Interviewer: The target is FlgN, a bacterial flagellar protein. Its sequence is: MPDSPTLLDLFAEDIGHANQLLQLVDEEFQALERRELPVLQQLLGAKQPLMQQLERNGRARAEILREAGVSLDREGLARYARERADGAELLARGDELGELLERCQQANLRNGRIIRANQASTGSLLNILRGQDAPSLYDSRGGTASSSRQRPLSQA

The starting minibinder is: PSIPSFLDNFGDFFGNIGKVLKKFFKKNAKDLFDFLESAVEEAEEEGDEEAAEEIQELIEALLSLLS

Folding the sequences together gives this model.
């Protein structure tokens, strides 16, 4: 059975993977803010297969362009598309994937800011995970004395 | 304009998408891993076995992403 994917199929698959990845990164943001460790664990596990598929399909796209004798970039895609009836759709799908990946990058940078802010804290890292402000928590009080008791997202 | 955006790097994206994404997401995963390892040490010093175990399970999930 002929089951080799076309370049258009590979783009369509990866647009789907990129949309799913963006959703996971957005859910990760909420889990980081809410300190929902079991949810965060689940989301991190779900990202791995999507990244593997994107990597595999990227190599498959590169092979198709290489066999066609064009460069492995947008100019090469444009030359490949010039000779095809579906050429305009190929370019549109490539640009759509690129825009989705840019959105994933921006969402991931947002998530990184929370993680690095937690790392830069000078207080207890365990209390940060529990949703307590580290500088206002001292061990002489047997727990929290005047620290925030709220989950991170309740007061955003 | 020198805008370091994913779209500009996308000119090479047929050979780089998976590599760029992997490196991009690994940065956050490594920073989170480092944070969680320090928090595990705190939980262990406090004798909070439940917190240490919960954090350790998350560390294990991150290790698969970092590989």
């Amino acid at each position: 059975m002929p089951d080799s994917p076309t370049l258009l199929d590979l783009f369509a698959e990866d647009i789907g993977h990129a949309n799913q990845l963006l959703q996971l990164v957005d859910e990760e943001f909420q889990a980081l803010e809410r300190r929902e460790l079991p949810v965060l664990q689940q989301l991190l596990g779900a990202k791995q297969p999507l990244m593997q598929q994107l990597e595999r399909n990227g190599r498959a796209r590169a092979e198709i362009l290489r066999e066609a004798g064009v460069s492995l970039d947008r100019e090469g895609l444009a030359r490949y598309a010039r000779e095809r009836a579906d050429g305009a759709e190929l370019l549109a799908r490539g640009d759509e994937l690129g825009e989705l990946l840019e959105r994933c990058q921006q969402a991931n940078l947002r998530n990184g800011r929370i993680i690095r802010a937690n790392q830069a804290s000078t207080g207890s890292l365990l209390n940060i995970l529990r949703g307590q402000d580290a500088p206002s928590l001292y061990d002489s009080r047997g727990g929290t004395a005047s620290s925030s008791r709220q989950r991170p997202l309740s007061q955003a | 304009p020198s805008i370091p955006s994913f779209l500009d790097n996308f000119g090479d994206f047929f050979g780089n998408i998976g590599k760029v994404l992997k490196k991009f997401f690994k940065k956050n995963a490594k920073d989170l891993f480092d944070f969680l390892e320090s928090a595990v040490e705190e939980a262990e010093e406090e004798g909070d076995e439940e917190a240490a175990e919960e954090i350790q399970e998350l560390i294990e999930a991150l290790l698969s992403l970092l590989s």

Where is the site?

Designer: It spans several target helices, with hydrophobic residues such as M51, L101 and L129 among polar ones such as N108 and S124. All structures and effects here come from computation, not experiment.

Interviewer: Take the binder replacements F25->L and E42->L. F25 touches target L21, V25, M51 and N108, while E42 hydrogen-bonds to target S124 and the backbone of L125 and L126.

Designer: This design is expected to be a far weaker binder. L25 misses V25, and L42 loses those hydrogen bonds, which leucine's side chain cannot form. Both losses probably matter. The start remains the parent sequence, on which new designs build.

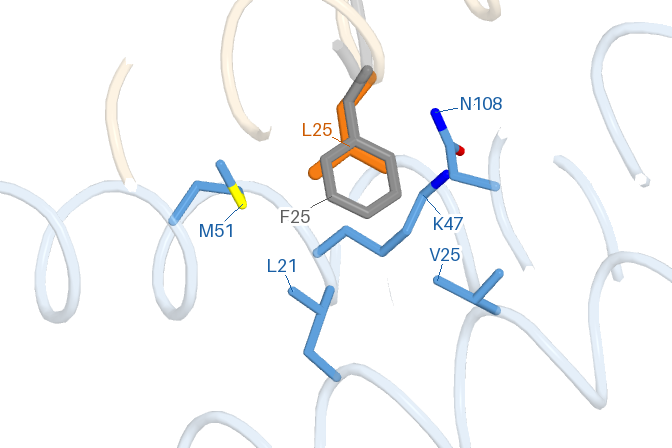
F25->L beside target L21, V25 and M51, with the old side chain gray, the new orange and target residues blue. Only one of the repeated predictions is pictured each time, with dashes for its possible hydrogen bonds; the text counts only contacts that most of the models share.

Interviewer: What about F24->T and I55->D? F24 lies against target Q105 and N108, and I55 against L129.

Designer: They are predicted to impair binding. Both new residues only graze the target, and the binder shifts. Losing hydrophobic bulk is a likely cause.

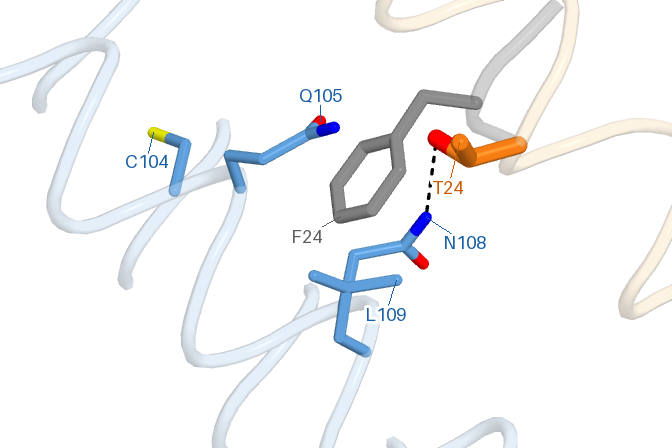
F24->T near target Q105 and N108.

Interviewer: And F13->I with L21->W? Binder F13 touches target F11, and binder L21 meets target L54 and L101.

Designer: The pair is expected to reduce affinity. I13 adds target L97 and a backbone bond to R61, while W21 moves to target L21, C104 and Q105. Tryptophan may be too bulky for leucine's niche.

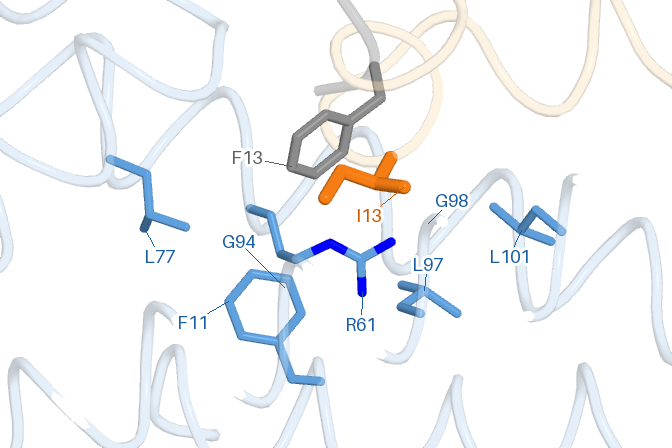
F13->I near target F11, R61 and L97.

Interviewer: Consider N28->D, A39->M and E42->R. N28 hydrogen-bonds to target N108, A39 touches L125, and E42 bonds around S124.

Designer: These are predicted to destabilize the complex greatly, and no reliable placement emerges. Possibly arginine fails because it cannot accept hydrogen bonds as glutamate does, but its effect is not isolated.

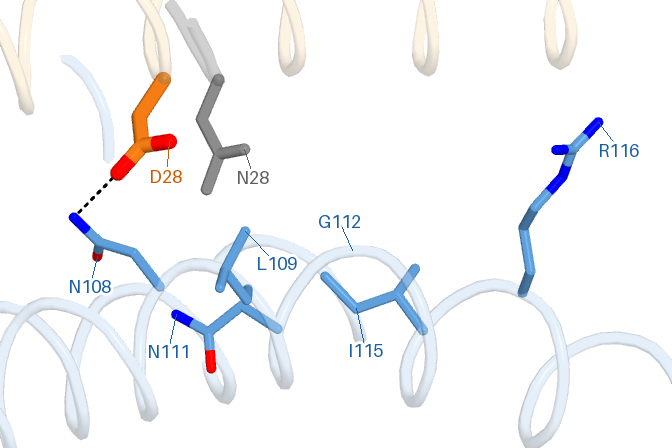
N28->D near target N108 and I115.

Interviewer: How about D12->V, F14->S and F25->K? D12 has no steady partner, F14 nestles among target F11, L72 and L77, and F25 sits by V25 and M51.

Designer: The design is predicted to bind far more weakly, with its position uncertain. Putting polar groups where rings filled greasy patches probably explains it.

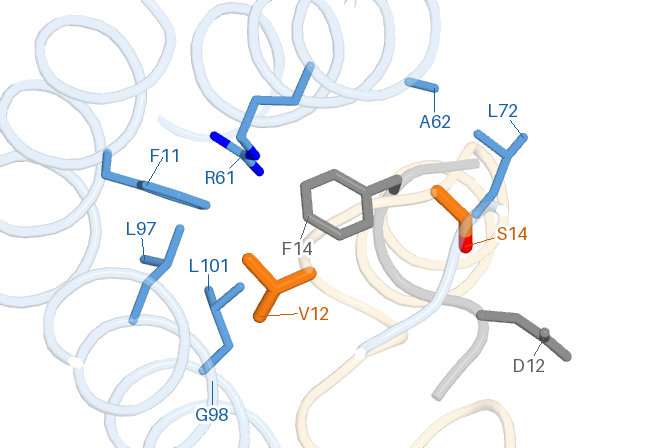
F14->S and D12->V with target F11, R61 and L72.

Interviewer: What of F6->Y, D31->P and A43->F? F6 touches target L101, the D31 backbone bonds to Q119, and A43 meets L126.

Designer: They are expected to reduce affinity sharply, leaving no trustworthy arrangement. Proline may break the binder's second helix, and phenylalanine may crowd alanine's space.

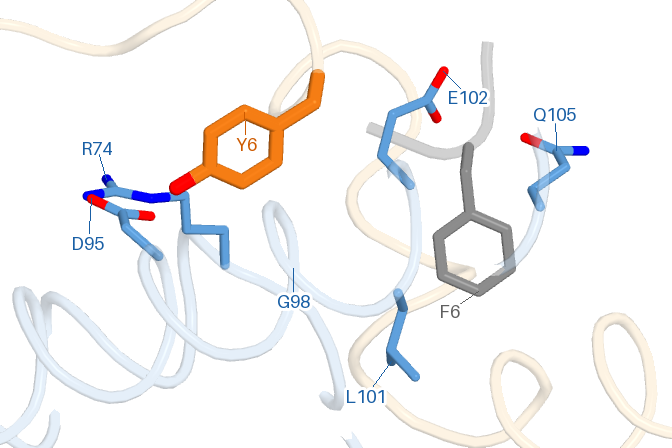
F6->Y, overlaid on the parent pose, near target L101 and E102.

Interviewer: And L7->F with L62->R? L7 rests on target G98, and L62 on L44.

Designer: That is expected to be a weaker binder. Neither new residue keeps a steady contact, and binder L58 loses target L40. A charge probably suits this leucine-rich surface poorly.

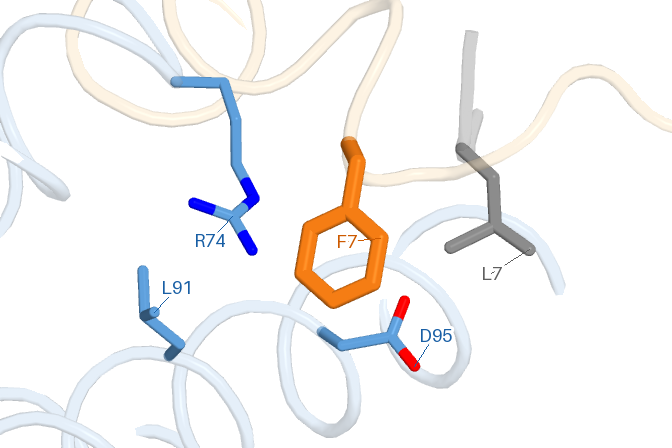
L7->F near target R74, L91 and D95, with the old binder overlaid on the new pose.

Interviewer: Take F24->L, D34->Q and E46->L. F24 contacts target Q105 and N108, D34 grazes Q119, and E46 forms a salt bridge with R130.

Designer: Predicted binding is essentially unchanged, so the parent sequence stays. L24 and Q34 preserve their predecessors' contacts, while L46 loses the bridge. Neither the ring nor that bridge seems indispensable.

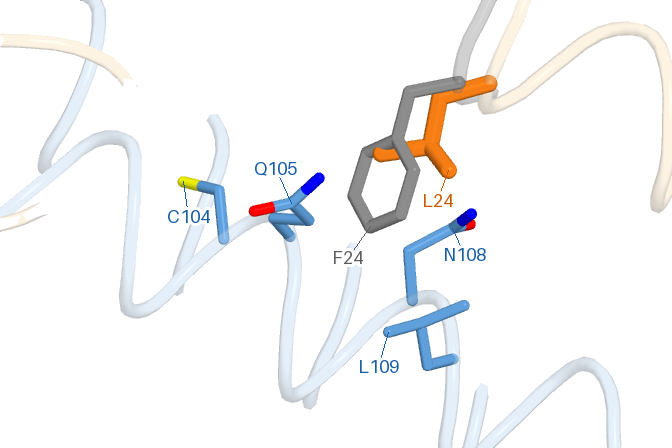
F24->L near target Q105 and N108.

Interviewer: What about F14->L, G15->S and F24->E? F14 lies among target F11, R61, L72 and L77, G15 has no steady partner, and F24 meets Q105 and N108.

Designer: Together they are predicted to improve binding, and this becomes the parent sequence. L14 touches target L65, L72 and D73 and makes a backbone bond to R61. S15 skims the surface, and E24 hydrogen-bonds to Q105. The new polar bonds may help, though no replacement earns sole credit.

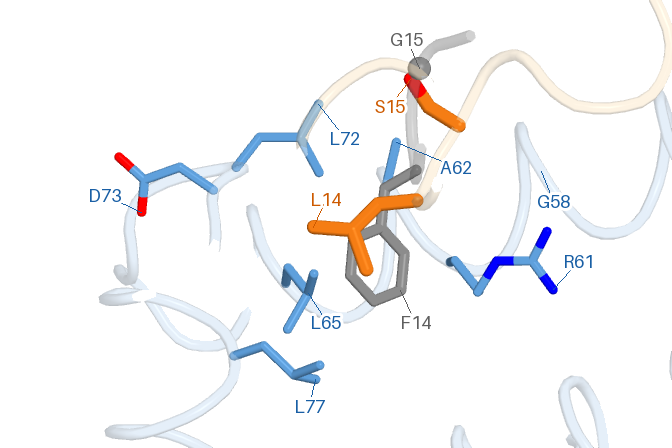
F14->L and G15->S near target R61, L65 and L72.

Interviewer: And F10->D with E24->L? F10 now lies against target D73, R74 and L77, and E24 bonds to Q105.

Designer: The pair is predicted to destabilize the complex. D10 has no lasting contact, and L24 trades the Q105 bond for a backbone bond to N108. Since leucine seems tolerated at 24 in an earlier design, the lost ring is the likelier cause.

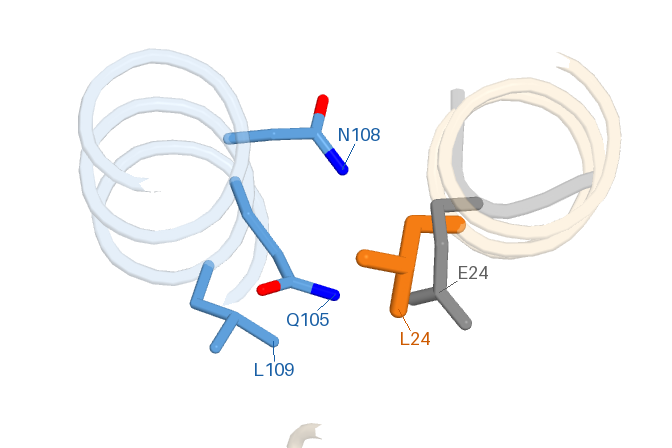
E24->L near target Q105 and N108.

Interviewer: Consider F10->V, D34->R and I55->L. F10 covers that same patch, D34 grazes target Q119, and I55 touches L129 and L153.

Designer: This design is predicted to bind more weakly. V10 disengages, R34 still grazes Q119, and L55 only brushes L129 and nearby leucines. Side-chain shape apparently matters alongside hydrophobicity.

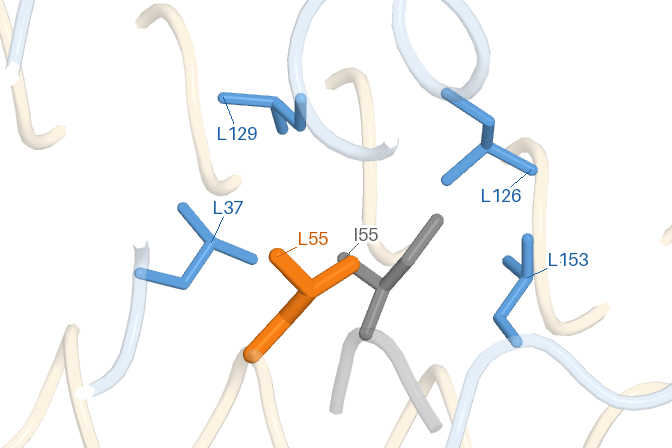
I55->L near target L37, L126, L129 and L153.

Interviewer: How about L7->F, L14->Y and A39->V? L7 now lacks a steady partner, L14 touches target L65, L72 and D73, and A39 skims L125 and L126.

Designer: They are predicted to impair binding. F7 reaches target G98, Y14 swaps L65 and L72 for F11 and L77, and V39 settles against L125 and L126. Lost contacts at binder P4 and S5 may outweigh those gains.

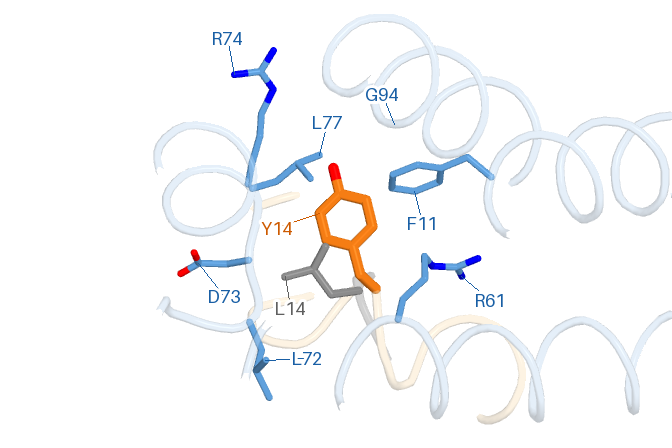
L14->Y near target F11, R61 and L77.

Interviewer: What of G18->I and A61->V? G18 lightly touches target M51, L54 and E55, and A61 meets Q41.

Designer: These are expected to enhance affinity, and both enter the parent sequence. I18 lies against target L54 and L101, while V61 keeps Q41. The binder shifts, bringing its F13 to target L72, D73 and R74. Isoleucine plausibly fills a hydrophobic gap, though valine may contribute.

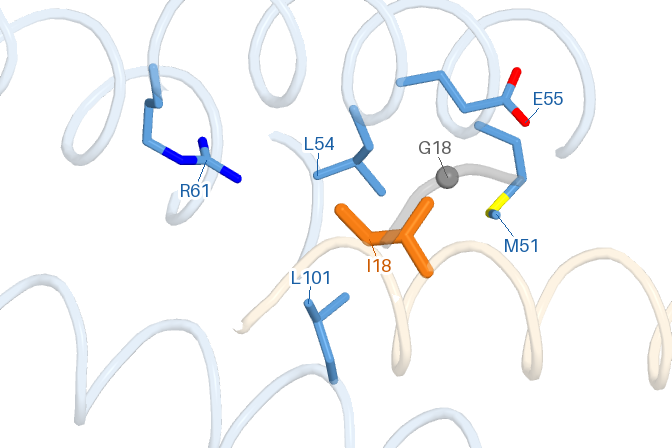
G18->I near target L54 and L101.

Interviewer: Take F35->W, E45->K and I55->A. F35 contacts target N118, Q119, L125 and L129, E45 has no steady partner, and I55 touches L129.

Designer: The result is expected to be a weaker binder. W35 bonds to the N118 backbone but loses L129, A55 scarcely reaches it, and K45 stays free. Uncovering L129 is probably costly.

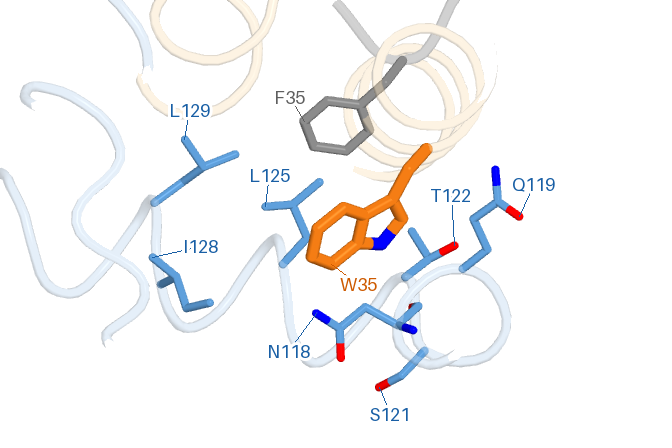
F35->W near target N118, L125 and L129.

Interviewer: And G11->W, F35->S and A43->W? G11 grazes target L72, F35 covers L125 and L129, and A43 meets L126.

Designer: They are predicted to impair binding severely. S35 keeps only target Q119, both tryptophans make glancing contacts, and binder E42 loses its S124 bond despite gaining a bridge to R130. The fit around those target leucines likely breaks down.

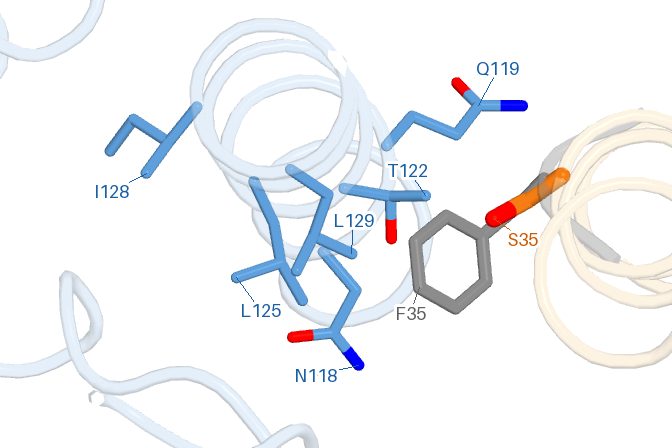
F35->S near target Q119, L125 and L129.

Interviewer: What about G11->K, A43->R and L58->P? G11 skims target L72, A43 touches L126, and L58 rests against L37, L40 and Q41.

Designer: This design is predicted to bind much more weakly. K11 only brushes the target, R43 and P58 disengage, and the binder shifts, pulling its F35 off target L125 and L129. Proline may distort the third helix, and arginine may not fit.

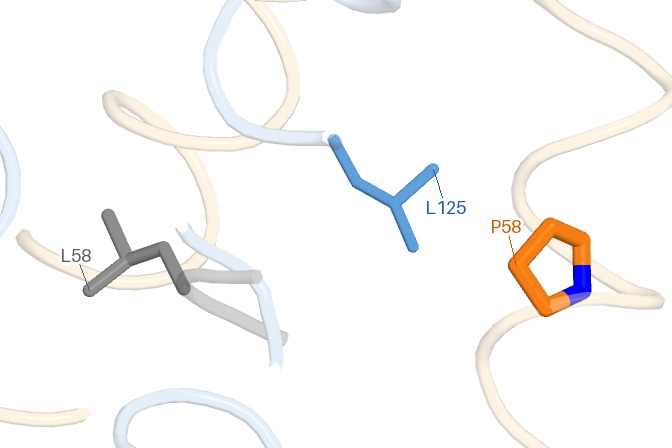
L58->P with target L125, the old binder overlaid on the new pose.

Interviewer: Which design is best overall?

Designer: The one carrying F14->L, G15->S, G18->I, F24->E and A61->V, which is expected to be a far stronger binder than the start: PSIPSFLDNFGDFLSNIIKVLKKEFKKNAKDLFDFLESAVEEAEEEGDEEAAEEIQELIEVLLSLLS

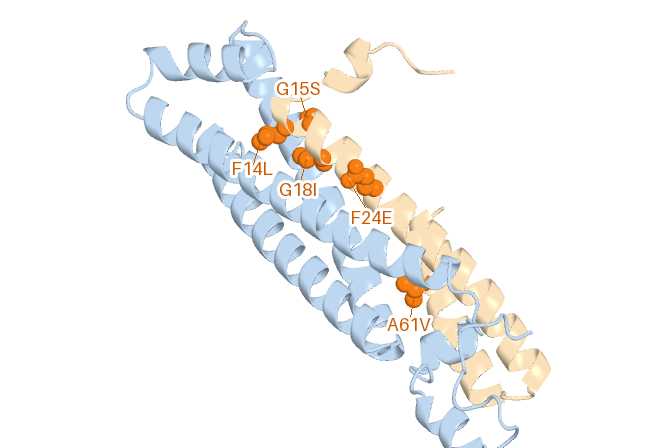
The final complex, with the target pale blue, the binder pale orange and changed side chains as orange spheres.

Interviewer: So what does FlgN want from a binder?

Designer: The predictions favor a long hydrophobic face, although grouped replacements leave individual roles inferred. Binder F13 sits by target L77, while aliphatic L14, I17 and I18 cover target L97, L101 and L54. Phenylalanine suits binder positions 25 and 35, against target M51 and L129 respectively. Binder I55, L58 and L62 meet further target leucines, and positions 39 and 43 seem best kept small.

Polar anchors complete the fit: binder E24 with target Q105, N28 with N108, and E42 with S124 and the adjoining backbone. The predictions disfavor prolines within helices, charges on the hydrophobic face, shrinking the rings at 25 and 35, and giving up the hydrogen-bond acceptor at 42.